Engineer: How does a nanobody grip a helical surface where charged side chains lie among aromatic rings? The target is a DUF1476 domain-containing protein from Microvirga.

Target sequence: MTLFEDRERAFEQMFAHDEEARFRALARRNRLLGQWAATQLGLKGQKADDYVNEVGRSLVAQVVDAGLVEKLRVDFEAGGVNLSEEQIRQKMAELMAVAVTQVRSSTW

Starting nanobody: QLQLVESGGGLVQAGGSMRLSCAASRNIELMLSGWHRQAPGKQRELVAKIVLRFLSYADSVKGRFTISRDNTKNTVYLQMNSLKVEDTAVYYCAALDVADNETYWGQGTQVTVSS

Backbone model:
Amino acid sequence: MTLFEDRERAFEQMFAHDEEARFRALARRNRLLGQWAATQLGLKGQKADDYVNEVGRSLVAQVVDAGLVEKLRVDFEAGGVNLSEEQIRQKMAELMAVAVTQVRSSTW
Amino acid sequence: QLQLVESGGGLVQAGGSMRLSCAASRNIELMLSGWHRQAPGKQRELVAKIVLRFLSYADSVKGRFTISRDNTKNTVYLQMNSLKVEDTAVYYCAALDVADNETYWGQGTQVTVSS
Repeated sequence: MTLFEDRERAFEQMFAHDEEARFRALARRNRLLGQWAATQLGLKGQKADDYVNEVGRSLVAQVVDAGLVEKLRVDFEAGGVNLSEEQIRQKMAELMAVAVTQVRSSTW
Repeated sequence: QLQLVESGGGLVQAGGSMRLSCAASRNIELMLSGWHRQAPGKQRELVAKIVLRFLSYADSVKGRFTISRDNTKNTVYLQMNSLKVEDTAVYYCAALDVADNETYWGQGTQVTVSS
């Protein structure tokens, strides 16, 4: 069992009783991730907005995190961004923590 | 920009029923939407919310109120049955873009329940 699999299981256990909060956290995390990735790629204006929306659509398409990591890895390689799969996964975990905090502080 | 317009409020006798409507200016299917209310001298409180298939109600309204959504009309409804005097409040439609963590509010509609 890998460290990655352990973190994924811990997240699922944290939200096992609140599927709405899990959906909100994933949606927020993917928006933050798209914004970060667009910045790494040097995208501006509409191109950045389009990229952020593309990353966010992975949640609606039910793309799992491994598929999202692969998308970012491919896009970074094509864009000359020197970030490894491990670094991408670390950023995703960091942004998930931010997203969870933002969802929990909501008045909803 | 998202605009929310409430309708359906007014005066109703205790034990009666009323349906509130909230028309959105664009599609809200993937937004968290719902109703808050504020009674005189009290803080605004969540009444009911809906996102995708997930519904939630305040304990004080469970079994009496029903939230629903018609995505083809971009409209959220609150069916209020067995109304009580303590349900008297201004009811606000709200929608949260979960990706941006930003809430949009309607202007509110008064619901008054008389004994």

Analyst: Structures and outcomes here are all predictions, with no experiment behind them. Numbering is sequential along each chain. Initially, the binder's CDR2 meets target Glu19, Glu20 and Phe23, CDR3 reaches target Arg24 through Arg31, and loop and framework residues surround target Trp108.

Engineer: With that as the template, what do S33W in CDR1 and A94W and D100Y in CDR3 do?

Analyst: The predicted effect is strongly negative, and no reliable pose emerges. Binder Ser33 and Ala94 sit by target Trp108, so tryptophans may crowd it, while D100Y removes a salt bridge to target Arg31. No single mutation can be blamed.

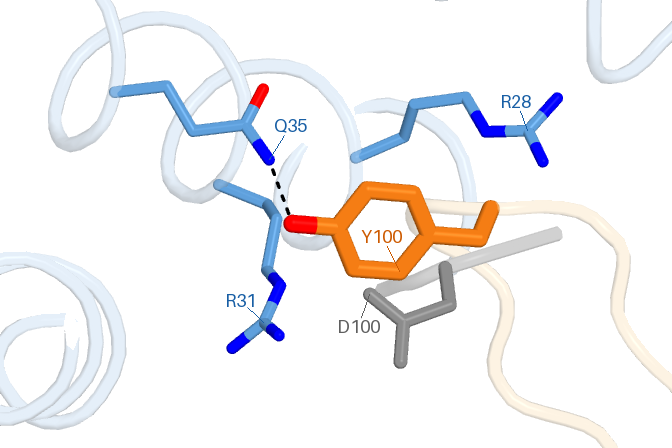
D100Y near target Arg28, Arg31 and Gln35, with the old side chain gray, the new one orange and target residues blue. Throughout, dashed lines are the polar contacts of just the one model drawn; a bond that most other predictions lack is treated as absent in the text.

Engineer: What about F54R in CDR2?

Analyst: It is inferior by the score. Phenylalanine lies against target Glu19 and Glu20, whereas arginine keeps only Glu19. The pose shifts, and binder Asp100 loses its salt bridge.

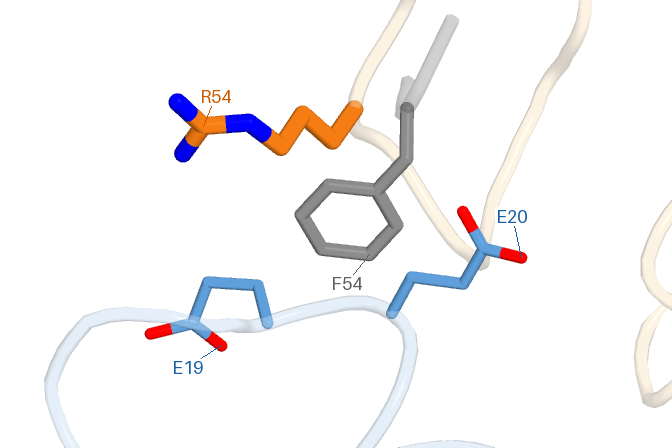
F54R beside target Glu19 and Glu20.

Engineer: And L30F in CDR1?

Analyst: The predicted effect is about neutral, so the template stays. Either side chain only grazes target Phe23 and Val60.

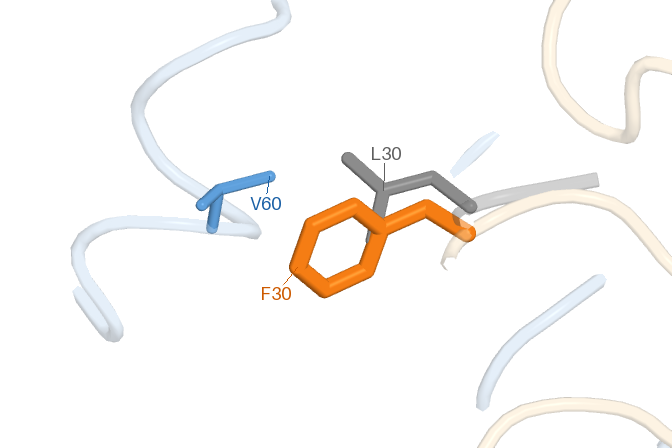
L30F near target Val60.

Engineer: How does F54K fare?

Analyst: By the score, it is inferior. Lysine forms a salt bridge with target Glu19, but the ring's packing and binder Asp100's bridge disappear. Matching the charge apparently does not repay those losses.

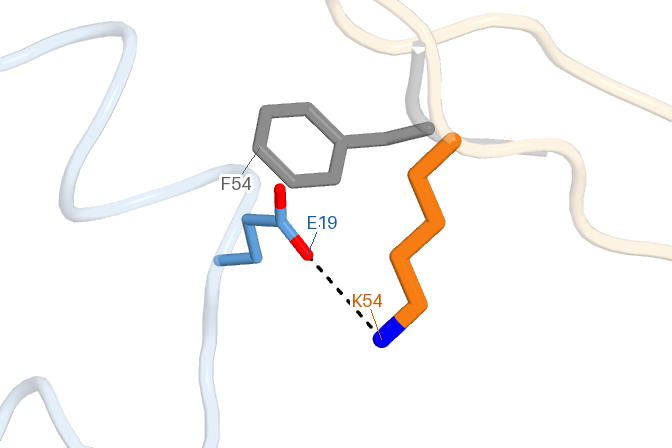
F54K near target Glu19, with the old binder overlaid on the new pose.

Engineer: What follows from T103F in CDR3?

Analyst: A negative predicted effect. Threonine touches and hydrogen-bonds to target Trp108; with phenylalanine, the binder cannot be placed confidently. The ring may be too bulky there.

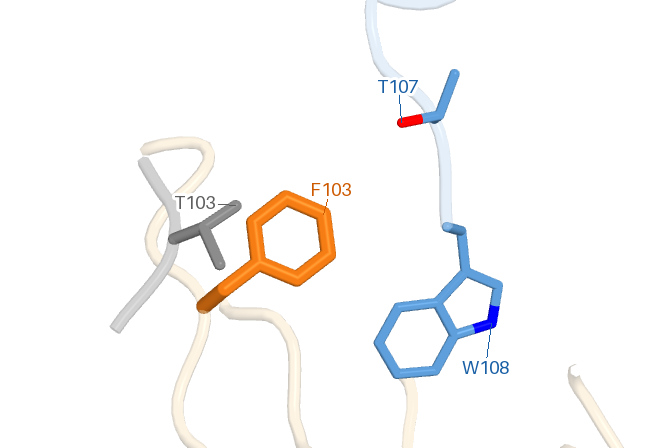
T103F beside target Thr107 and Trp108.

Engineer: Suppose a step combines S33L, R53K and T103I, one in each loop.

Analyst: That variant is inferior by the score. Binder Leu33 only brushes target Trp108, Ile103 contacts it without a hydrogen bond, and binder Lys53 lacks arginine's bridge to target Glu19. Either polar loss could contribute.

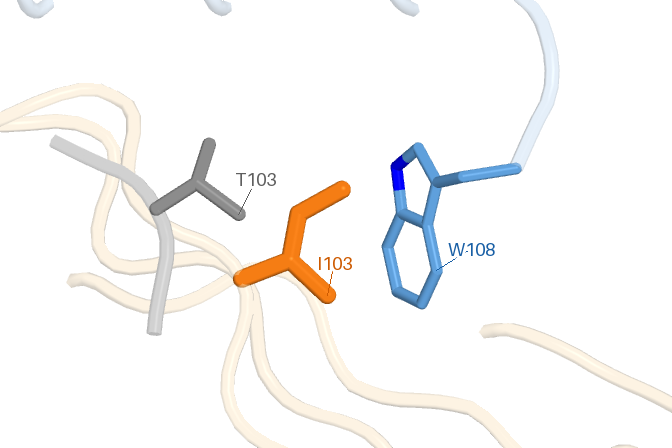
T103I beside target Trp108.

Engineer: And L32D in CDR1, with N101T and T103G?

Analyst: The result is far inferior by the score, with no dependable pose. Binder Leu32 rests against target Arg24 and Trp108, so aspartate may bury a charge there. Glycine also removes a side chain touching Trp108, though these effects are not separated.

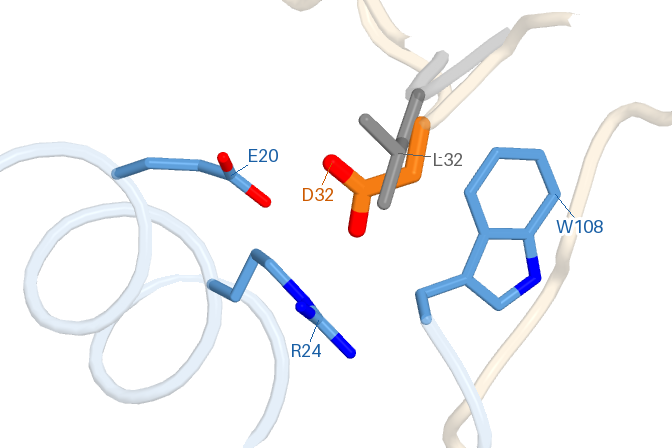
L32D overlaid on the earlier pose, near target Glu20, Arg24 and Trp108.

Engineer: What of L52F in CDR2, with A94L and T103S?

Analyst: Their predicted effect is negative. Binder Phe52 keeps target Phe23 and adds Val60, and binder Leu94 still meets target Trp108. However, binder Ser103 has no stable contact, and Lys49 loses its hydrogen bond to the target backbone.

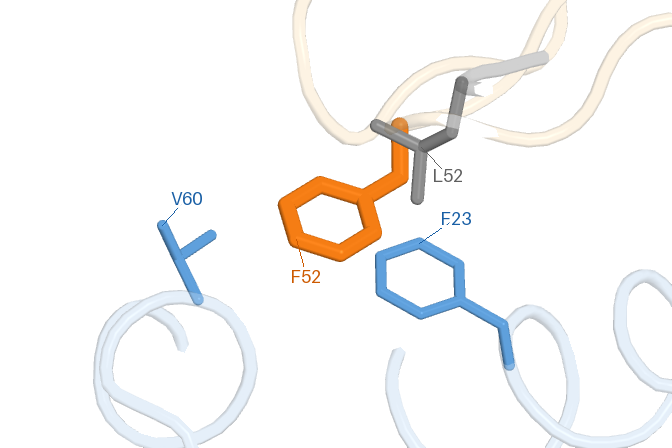
L52F beside target Phe23 and Val60.

Engineer: What does K49M in CDR2 do?

Analyst: It is far inferior by the score, and the pose becomes uncertain. Lysine forms a salt bridge with target Glu20 and a hydrogen bond to the backbone of Trp108. Methionine is similar in length but offers neither, suggesting that the charged tip matters despite nearby target Arg24.

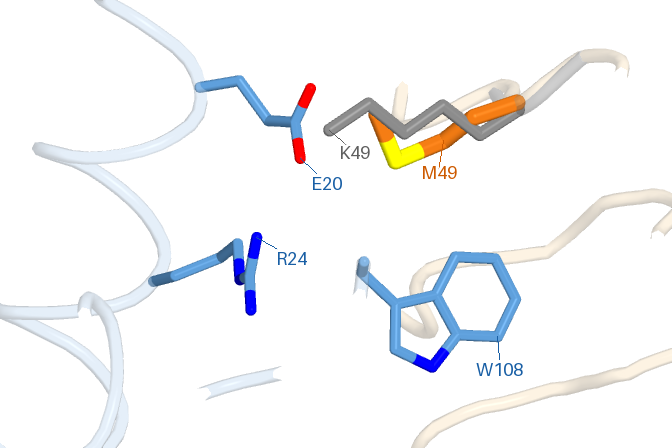
K49M overlaid on the earlier pose, near target Glu20, Arg24 and Trp108.

Engineer: And G34M in CDR1?

Analyst: The predicted effect is negative, without a trustworthy pose. Glycine scarcely touches target Trp108, but having no side chain may leave room for that ring.

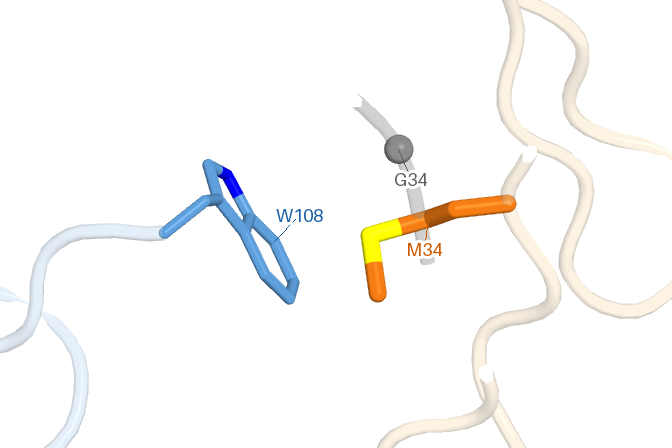
G34M near target Trp108.

Engineer: How about S33I, with A99Q and T103W in CDR3?

Analyst: Together they are far inferior by the score, and placement is unreliable. In the template, Ala99 touches target Arg31 and makes a backbone hydrogen bond to Arg28. The other two mutations add bulk near target Trp108, a plausible but unisolated cause.

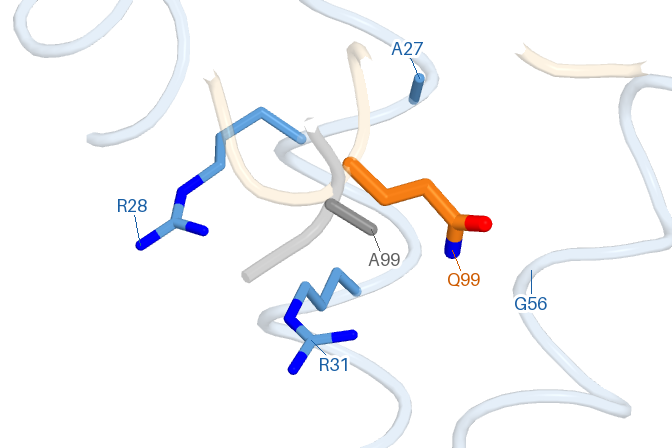
A99Q among target Ala27, Arg28, Arg31 and Gly56.

Engineer: What happens with K49I, L96W and A99Y?

Analyst: The predicted effect is strongly negative, leaving no convincing pose. Losing binder Lys49's polar contacts may be enough, although larger rings facing target Trp108 and Arg31 could also interfere.

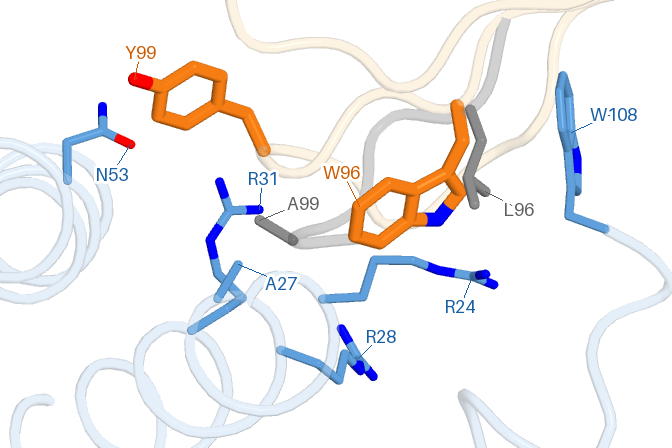
L96W and A99Y overlaid on the earlier pose, near target Arg24, Arg28, Arg31 and Trp108.

Engineer: And L96I, A99E and D100T, all in CDR3?

Analyst: This variant is superior by the score and becomes the template. Binder Ile96 keeps target Trp108, Glu99 retains alanine's contacts, and Thr100 packs against target Arg31 in place of the salt bridge. Glutamate may suit the nearby arginines, but no mutation earns individual credit. Binder Thr103's hydrogen bond is lost, so it appears dispensable here.

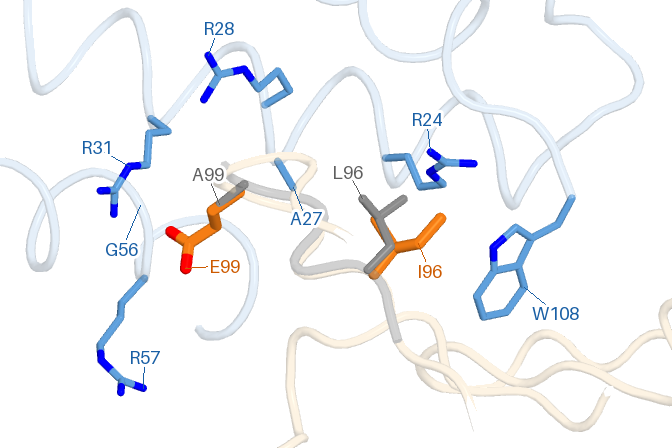
A99E and L96I with target Arg24, Ala27, Arg28, Arg31 and Trp108.

Engineer: From there, what do S33V, F54R and E99Q give?

Analyst: A design inferior by the score. Binder Val33 and Gln99 preserve their predecessors' contacts, and Arg54 trades packing for a salt bridge to target Glu19. Binder Leu46 and Lys49 lose packing against target Trp108 and Glu20, respectively, which may contribute.

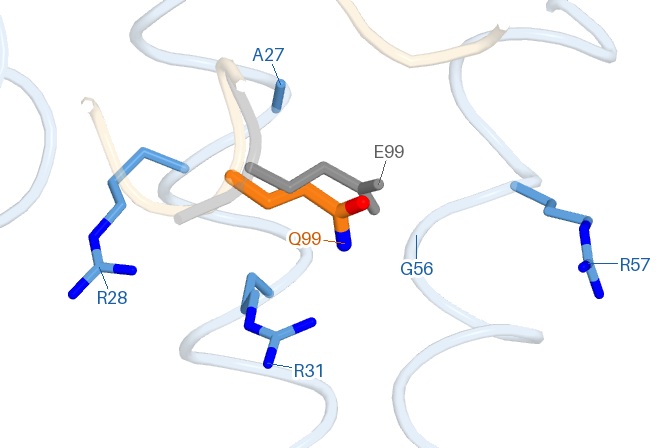
E99Q near target Ala27, Arg28 and Arg31.

Engineer: What about N101L in CDR3?

Analyst: The predicted effect is positive, and the mutation joins the template. Asparagine hydrogen-bonds to target Arg24 and the backbone of Gln102; leucine instead lies against target Arg28 and Gln102. Their side chains have hydrocarbon stretches that probably suit a nonpolar partner.

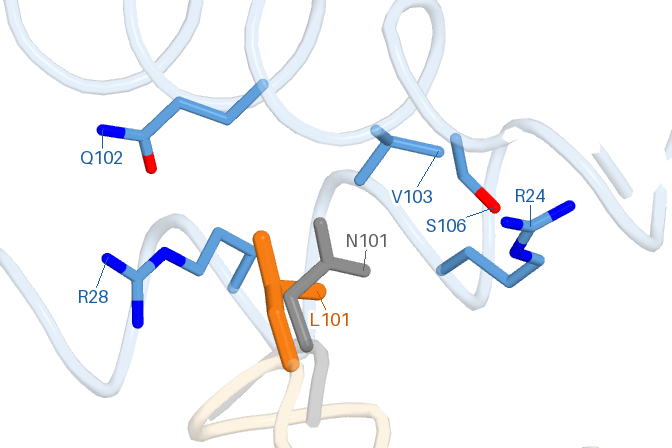
N101L among target Arg24, Arg28 and Gln102.

Engineer: And V51L and F54W in CDR2, with D97N in CDR3?

Analyst: The combination is superior by the score, and all three carry forward. Binder Leu51 adds target Arg24 to its contacts with Glu20 and Phe23. Binder Trp54 keeps both target glutamates, hydrogen-bonds to Glu19 and reaches Phe23. Binder position 97 has no lasting contact either way, so the CDR2 pair is the likelier source, though neither mutation is isolated.

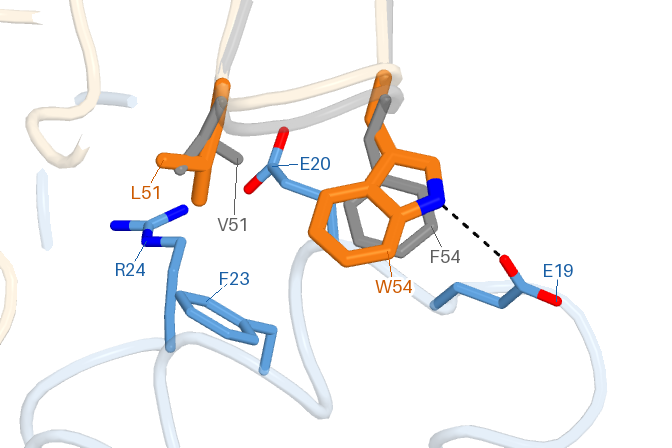
F54W and V51L beside target Glu19, Glu20, Phe23 and Arg24.

Engineer: How does W54R compare?

Analyst: Its predicted effect is negative. Arginine bridges to target Glu19 but gives up Glu20 and Phe23, while binder Arg53 loses its own bridge to Glu19. The two arginines may compete for one partner.

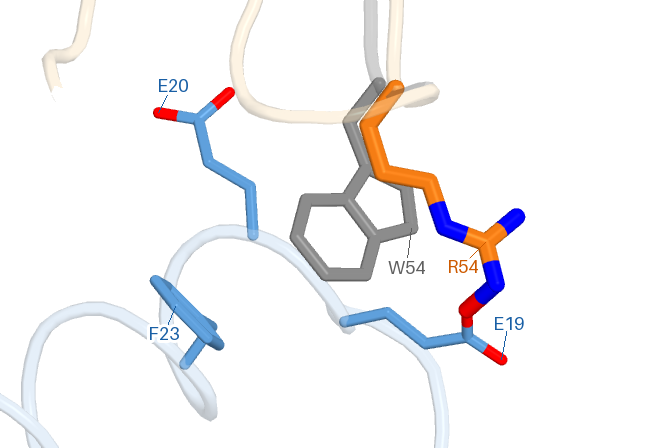
W54R beside target Glu19, Glu20 and Phe23.

Engineer: Which design stands highest overall?

Analyst: The one carrying V51L, F54W, L96I, D97N, A99E, D100T and N101L. It is far superior to the start by the score, with a confidently predicted interface.

Final sequence: QLQLVESGGGLVQAGGSMRLSCAASRNIELMLSGWHRQAPGKQRELVAKILLRWLSYADSVKGRFTISRDNTKNTVYLQMNSLKVEDTAVYYCAAINVETLETYWGQGTQVTVSS

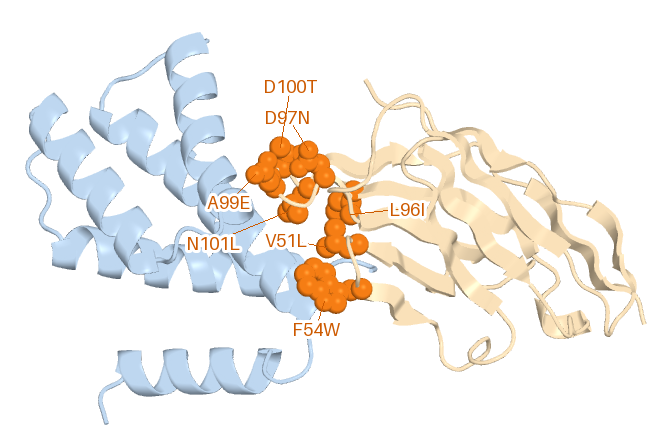
The final complex, with the target pale blue, the binder pale orange and side chains that differ from the start as orange spheres.

Engineer: What does this target want from a binder?

Analyst: The predictions favor a largely nonpolar cradle for target Trp108, formed by binder Leu32, His36, Leu46, Ala94 and Ile96. They favor binder Lys49 linking target Glu20 to the Trp108 backbone, and binder Arg53 pairing with target Glu19. Over target Glu19, Glu20 and Phe23, they prefer broad packing, supplied by binder Leu51, Leu52 and an aromatic at 54. Along target Arg24 through Arg31, binder Val98, Glu99 and Thr100 supply contacts, with leucine preferred to asparagine at 101.

They disfavor removing binder Lys49's charge, placing a positive charge at 54, or adding bulk at Gly34. Every variant replacing binder Thr103 also falls behind, although only phenylalanine is tried there alone.